# Fitting a minibinder to a VapC toxin

A phenylalanine on a target loop marks one edge of this site, which also holds an isoleucine, a tyrosine and many basic side chains. The target is a type II toxin-antitoxin system VapC family toxin from a Chloroflexota bacterium, and the binder is a 65-residue helical protein. All structures and binding effects here are computed, and none has been tested experimentally.

Target: MATSNSNGQDAKVFDFTSALPFTIYWDANFILNSVYERGRWHAECVAFGTRLDQSETISYVSTLALDEVWFSLLQLLIHDDYPDTSFWRIVNADSSVIKNYINRLEQITNDIYNNPRVRVISVGSRAPLRALKHMREFYLLPRDALHLATMRQRKIKHLVTTDADFLPATGISIYTCNPKLFKR

Starting binder: MDPRRRFEILEEIDEALERIDLDLMSEALLDEFFATKERFARGDDSAYARLVALLREMVEISRRQ

In silico complex, binder last:
Amino acid sequence: MATSNSNGQDAKVFDFTSALPFTIYWDANFILNSVYERGRWHAECVAFGTRLDQSETISYVSTLALDEVWFSLLQLLIHDDYPDTSFWRIVNADSSVIKNYINRLEQITNDIYNNPRVRVISVGSRAPLRALKHMREFYLLPRDALHLATMRQRKIKHLVTTDADFLPATGISIYTCNPKLFKR
Amino acid sequence: MDPRRRFEILEEIDEALERIDLDLMSEALLDEFFATKERFARGDDSAYARLVALLREMVEISRRQ
């Protein structure tokens, strides 16, 4: 078990200095850490993203990941501006507050669409049926199961994430900077 | 082939795949298509004709639904 977790059926885990694959799928938390300066893994994810941009690796981002990034970043930015009030209380009191952040979300989204090494892809109308099988087999939460279903449809076998929830997924390899994913 | 033209072709293929229901394709067809796509992307220009043929087959399967 030199390169995998304790059960031998888990995903293989690589650090951000490892040899790069031909294709790689981006989890939302990788994107979020790359764009949110206060993110726990910001420096590491920015450095890996730069390494990918300077390589021949083709990166894939789903529309599901974009939705996750937008929602999470809104929560983080609103919390930064209103640290004593919950996100839902702020937005429910005045939904127009969202427009103060839309330019930031647009810039991040445009940077992804304009990156020549990155392809934005759809989830697909039948991905939920495949995702339910992944939830049953790997006990993934629905969003993670949809990511797995999406990347497998395109035969993408490498995932960049800081999330340990993907470790049970056999047949994929994970690139990460989170030391908890390397525990035996 | 010119690397910029190869890149443009791969971009067009990825865009075309967004309009194709890949769930209608057999596993064997998907395996061959993506393996052929990878060969082309890595500089094997002899894979291009097969890649186009496989893509046209996938488009036709998708249109029959």

Each step mutates the parent, meaning the best design so far.

## Along the binder's helices

Problem 1. How does Glu18Lys change predicted affinity?

Solution. It falls. Neither version of this first-helix position yields a reliable pose, so contacts offer no explanation, though a lysine may be unwelcome near so basic a site. Glu18 stays.

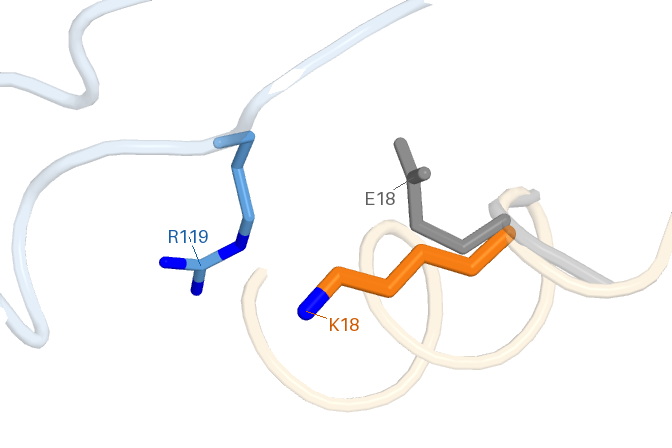
Glu18Lys near target Arg119, with the parent laid onto the variant's pose; old side chains are gray, new ones orange and target residues blue. These views use one predicted model apiece and draw its polar contacts as dashes; the description keeps to bonds found in a majority of the models.

Problem 2. Is the Glu15Asp variant's predicted binding stronger or weaker?

Solution. Neither; it is about equal. This first-helix mutation shortens the side chain and keeps its charge. Docking remains uncertain, and the parent stands.

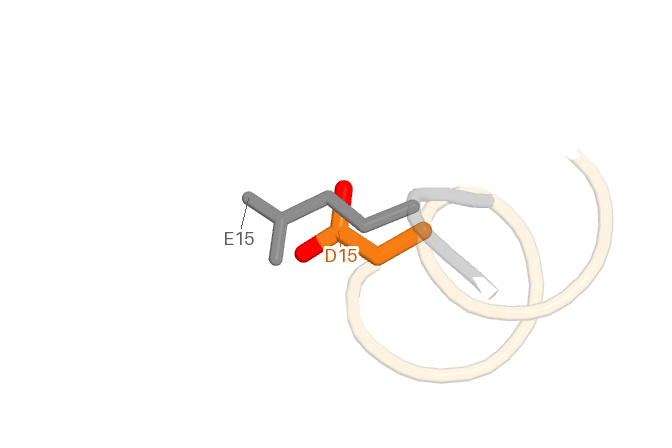
Glu15Asp, with no target residue close enough to draw.

Problem 3. Predict the effect of Leu30Ile on complex formation.

Solution. It is predicted to be disfavoured. Again there is no dependable pose to interpret, but isoleucine branches near the backbone and may suit the second helix less well. Leu30 stays.

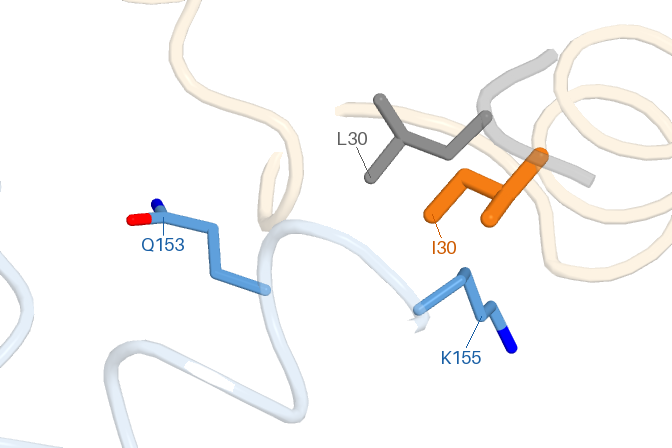
Leu30Ile near target Gln153 and Lys155.

Problem 4. Is Glu11Ala tolerated without loss of affinity?

Solution. Yes, and predicted affinity even improves. The binder now has a credible pose, with its first-helix Ala11 grazing target Arg119. So light a touch does not explain the gain, especially as glutamate might be expected to suit an arginine. This variant becomes the parent.

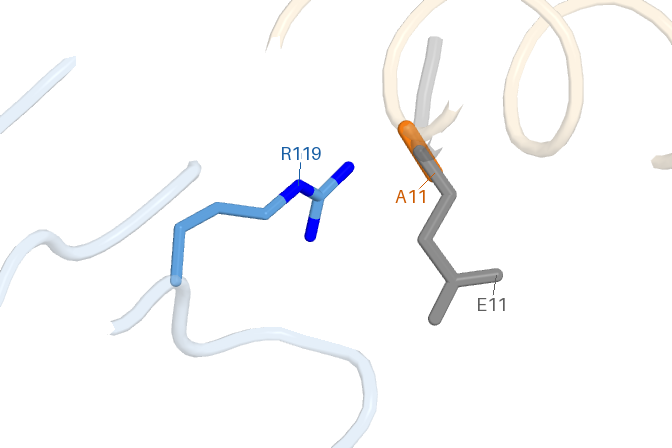
Glu11Ala beside target Arg119.

Problem 5. Is the Ser62His version a better binder than the parent?

Solution. No, they are predicted to be on par. Neither side chain makes lasting contact with the target from the third helix, which probably explains the indifference. Ser62 stays.

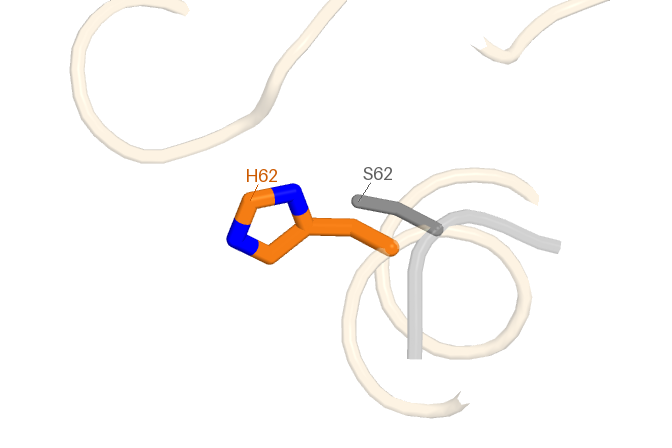
Ser62His, with no target residue within drawing range.

## The binder's loop

Problem 6. True or false: Leu22Ile weakens binding.

Solution. True, and the predicted loss is large. The binder's Leu22, in the loop between its first two helices, rests against target Gln153 and hydrogen-bonds to it through the backbone. With isoleucine, the binder no longer docks reliably. The isomers are similarly hydrophobic, so shape or loop geometry is the likely cause. Leu22 stays.

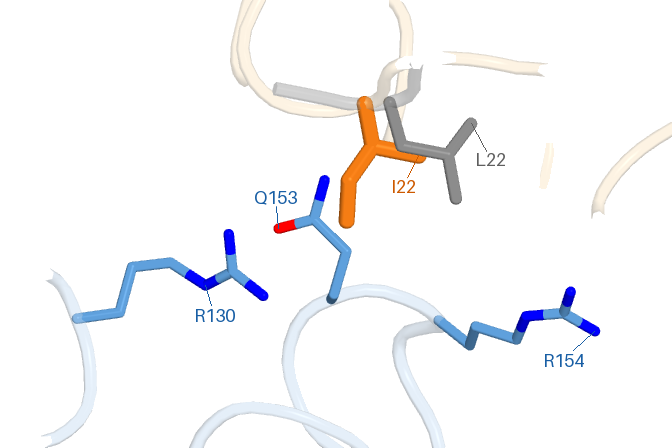
Leu22Ile near target Arg130, Gln153 and Arg154, with the variant laid onto the parent's pose.

## Around the target's Glu56 and Ile58

Problem 7. Describe the change in predicted affinity from Pro3Arg+Arg4Glu.

Solution. It rises. Neither original residue, at the start of the first helix, holds on to the target. The new Arg3 forms a salt bridge with target Glu56, despite lying near the like-charged target Arg117, while Glu4 makes no persistent contact. The bridge is a plausible cause, but the mutations are not tested separately. Both pass into the parent.

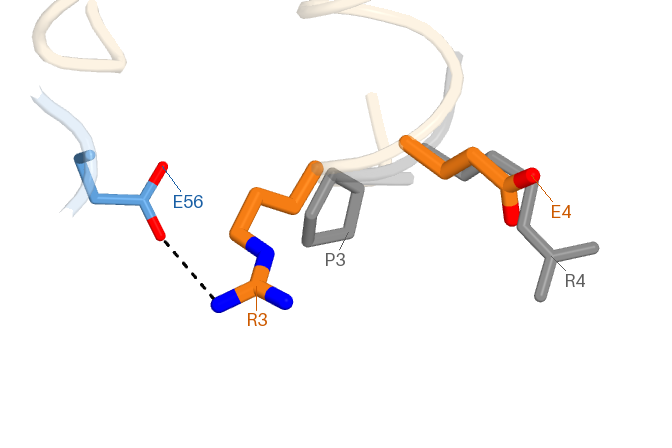
Pro3Arg+Arg4Glu with target Glu56.

Problem 8. Stronger or weaker: how does the Phe7Val variant bind?

Solution. Weaker, by prediction. The binder's Phe7 lies against target Pro116 and Arg117, whereas valine only brushes target Arg117 and Arg119. Binder Leu17 gains contact with target Arg154, but this apparently cannot replace the broad surface of a ring. Phe7 stays.

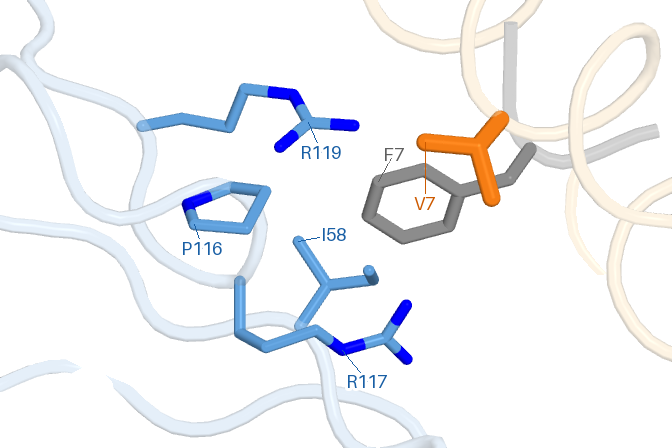
Phe7Val among target Ile58, Pro116, Arg117 and Arg119.

Problem 9. What does Ala41His do to complex formation?

Solution. It is predicted to be strongly favoured. Alanine makes no stable contact from the second helix. Histidine packs against target Phe22 and Ile58 and hydrogen-bonds to the backbone of target Glu56. A ring with polar nitrogens seems well matched to this mix of greasy side chains and exposed backbone. Meanwhile, binder Phe7 trades target Pro116 for Glu56, and binder Glu38 leaves target Phe22. His41 joins the parent.

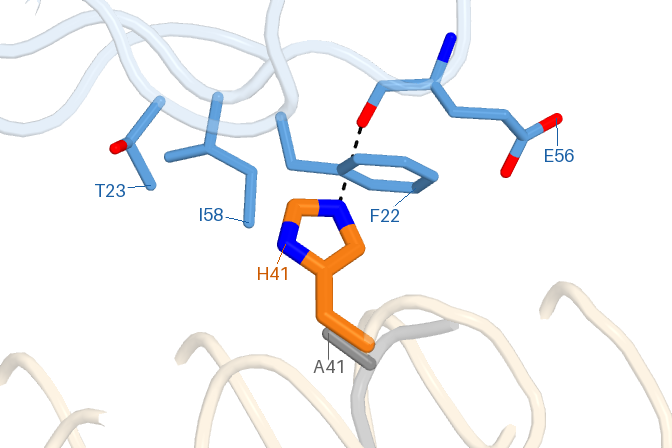
Ala41His with target Phe22, Thr23, Glu56 and Ile58.

Problem 10. Can the binder take Phe7Tyr without losing affinity?

Solution. Yes, with predicted affinity essentially unchanged. Tyrosine keeps the ring's packing against target Glu56 and Arg117, hydrogen-bonds to both and reaches target Ile58. Binder Arg3 loses its packing against Glu56 but bonds to the backbone of target Ser55. New hydrogen bonds may merely repay the cost of displacing water. Phe7 stays.

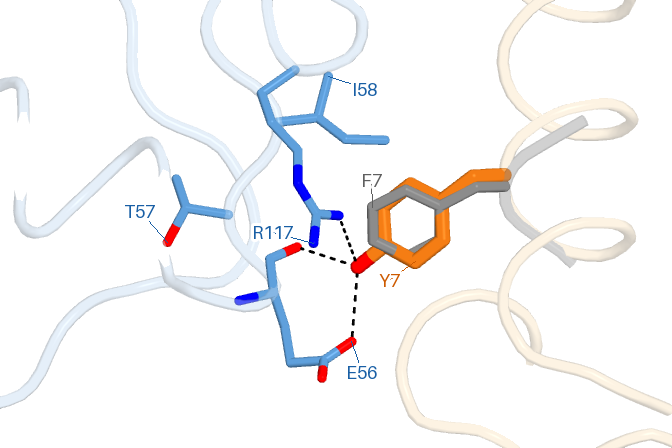
Phe7Tyr with target Glu56, Thr57, Ile58 and Arg117.

## Beside the target's Lys155 and Arg126

Problem 11. Does the Asp31Glu version bind better than the parent?

Solution. No, the prediction puts them level. Either acid forms a salt bridge from the second helix to target Lys155, and glutamate also lies against it. Charge appears to matter more than length. Asp31 stays.

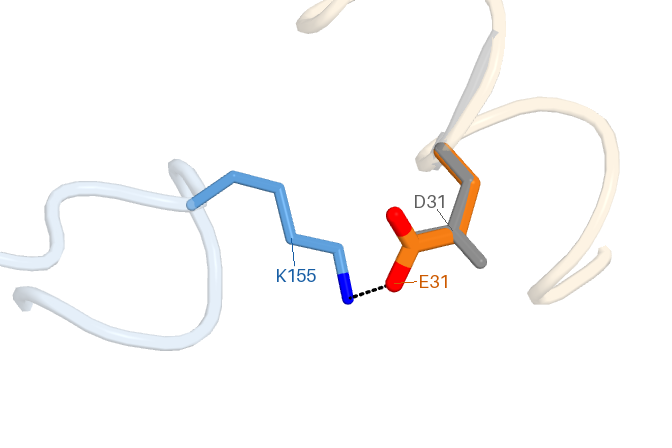
Asp31Glu beside target Lys155.

Problem 12. True or false: Leu24Phe makes a weaker binder.

Solution. False; predicted binding barely shifts. The loop's Leu24 only skims target Arg126, and phenylalanine finds no steady partner. Binder Leu22 also loses its backbone hydrogen bond to target Gln153, suggesting that this bond alone does not account for step 6. The parent stands.

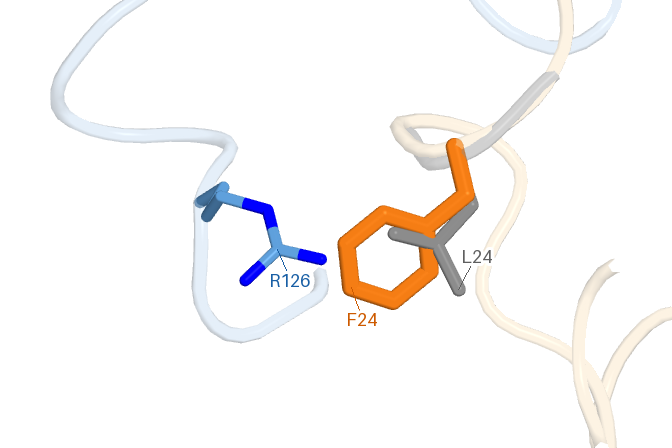
Leu24Phe near target Arg126.

## The faces of the first two helices

Problem 13. What happens to predicted affinity with Leu10Asn+Phe34Ser?

Solution. It falls sharply. Asparagine still meets target Ile58, but puts a polar group where leucine offers hydrocarbon. The second helix's Phe34 lies against target Arg154 and Lys155, while serine reaches only Lys155. Binder Arg42 leaves target Phe22, and new contacts from binder Phe7 and Ala11 to target Arg119, and from binder Leu30 to Lys155, do not compensate. Either mutation could be responsible, and neither is kept.

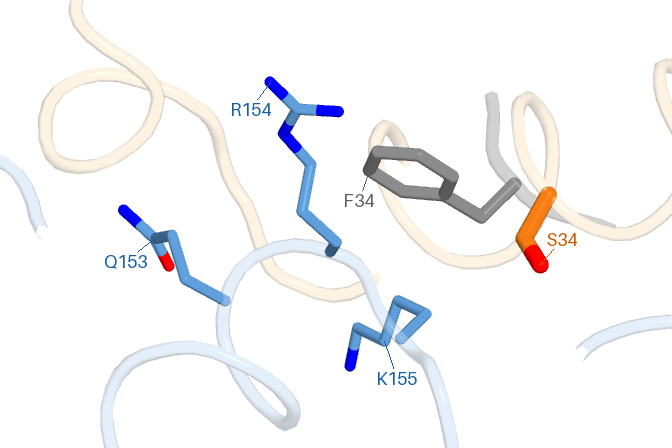
Phe34Ser, from Leu10Asn+Phe34Ser, with target Gln153, Arg154 and Lys155.

Problem 14. Does Phe7Pro+Phe34Trp give stronger or weaker binding?

Solution. Much weaker, the prediction says. No trustworthy pose remains to show either phenylalanine's packing being replaced. Proline may distort the first helix, and tryptophan may crowd target Arg154 and Lys155, but their effects cannot be separated. Both phenylalanines stay.

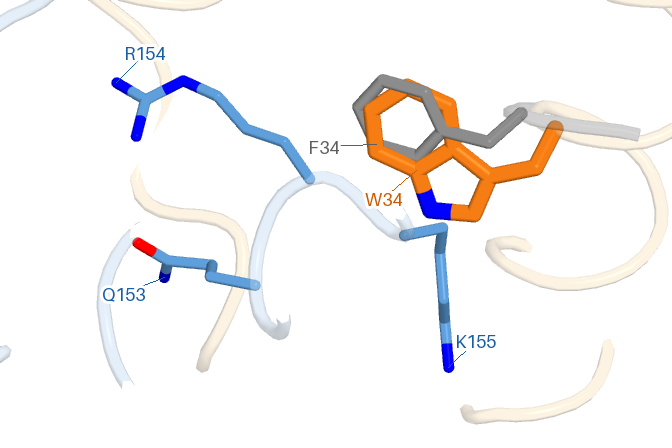
Phe34Trp, from Phe7Pro+Phe34Trp, near target Gln153, Arg154 and Lys155.

Problem 15. Predict how Phe7Tyr+Ala11Tyr affects complex formation.

Solution. It is predicted to be about unaffected. Tyr7 again hydrogen-bonds to target Glu56 and packs much as in step 10. Tyr11 leans on target Arg119, which alanine hardly reaches. Since Phe7Tyr alone is neutral, position 11 seems to have room for a ring but little to gain from one. The parent stands.

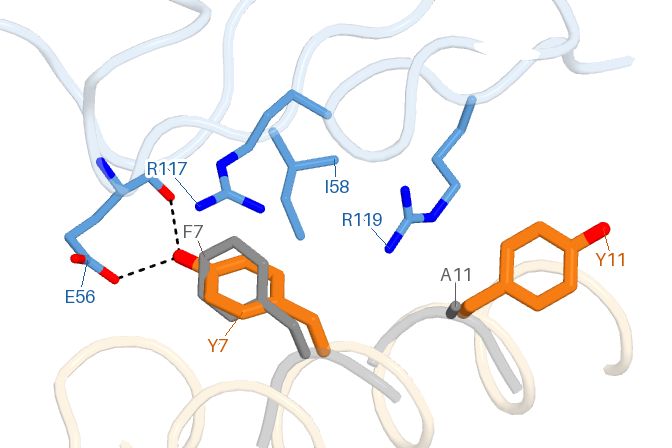
Phe7Tyr+Ala11Tyr with target Glu56, Ile58, Arg117 and Arg119.

Problem 16. Is Leu10Glu tolerated without loss of affinity?

Solution. No, predicted affinity drops. Glutamate still touches target Ile58, but a charge against that nonpolar side chain is probably costly, which suggests Leu10Asn also contributes to the loss in step 13. Binder Glu38 replaces Arg42 against target Phe22, and binder His41 adds packing against target Glu56. Leu10 stays.

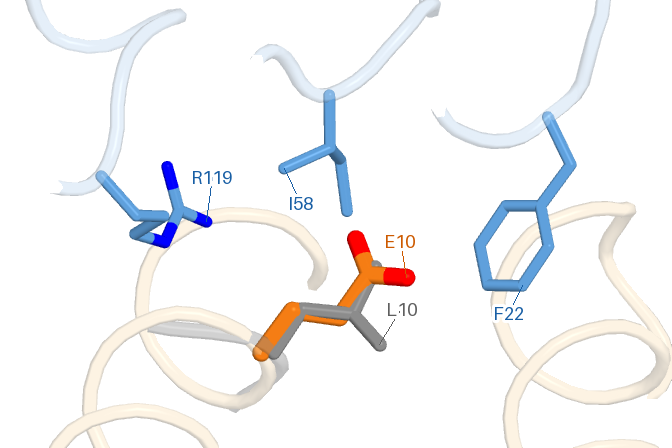
Leu10Glu with target Phe22, Ile58 and Arg119.

## The whole interface

The best design is the parent from step 9, carrying Pro3Arg+Arg4Glu+Glu11Ala+Ala41His. It is predicted to bind far better than the start, with a confidently modelled interface.

Final binder: MDRERRFEILAEIDEALERIDLDLMSEALLDEFFATKERFHRGDDSAYARLVALLREMVEISRRQ

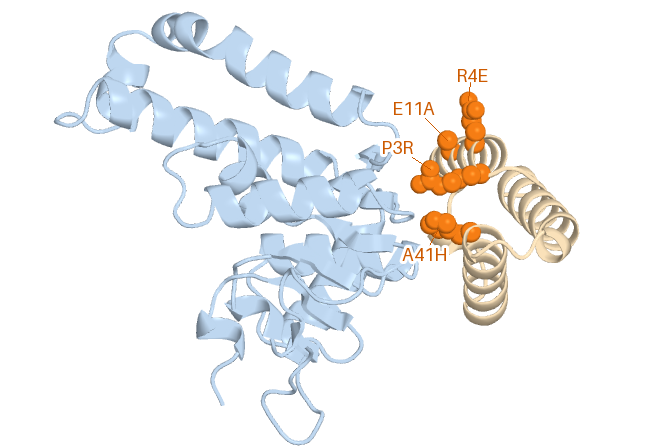
The final complex, with the target pale blue, the binder pale orange and side chains that differ from the start as orange spheres.

The predictions favour rings and hydrocarbon around target Phe22, Glu56 and Ile58: histidine at binder position 41, phenylalanine or tyrosine at 7, and leucine at 10. Binder Arg3 pairs with Glu56, and binder Arg42 rests on Phe22. Elsewhere, they favour keeping the binder's Leu22 against target Gln153 and its Phe34 against target Arg154 and Lys155, although Phe34 is never varied alone.

Binder acids meet the target's basic residues in the model: Asp14 pairs with Arg119, Glu18 with Arg154, Asp21 with Arg126, Asp23 with Arg126 and Arg130, and Glu27 and Asp31 with Lys155. Binder Asp14 and Lys37 also hydrogen-bond to target Tyr60. Most of these pairings are not probed by mutation.

On the binder, the predictions argue against valine at 7, polar or charged residues at 10, glutamate at 11, lysine at 18, isoleucine at 22 or 30, and Phe7Pro+Phe34Trp. Extra contacts alone are not enough: what they favour is a side chain whose shape and polarity match the surface it meets.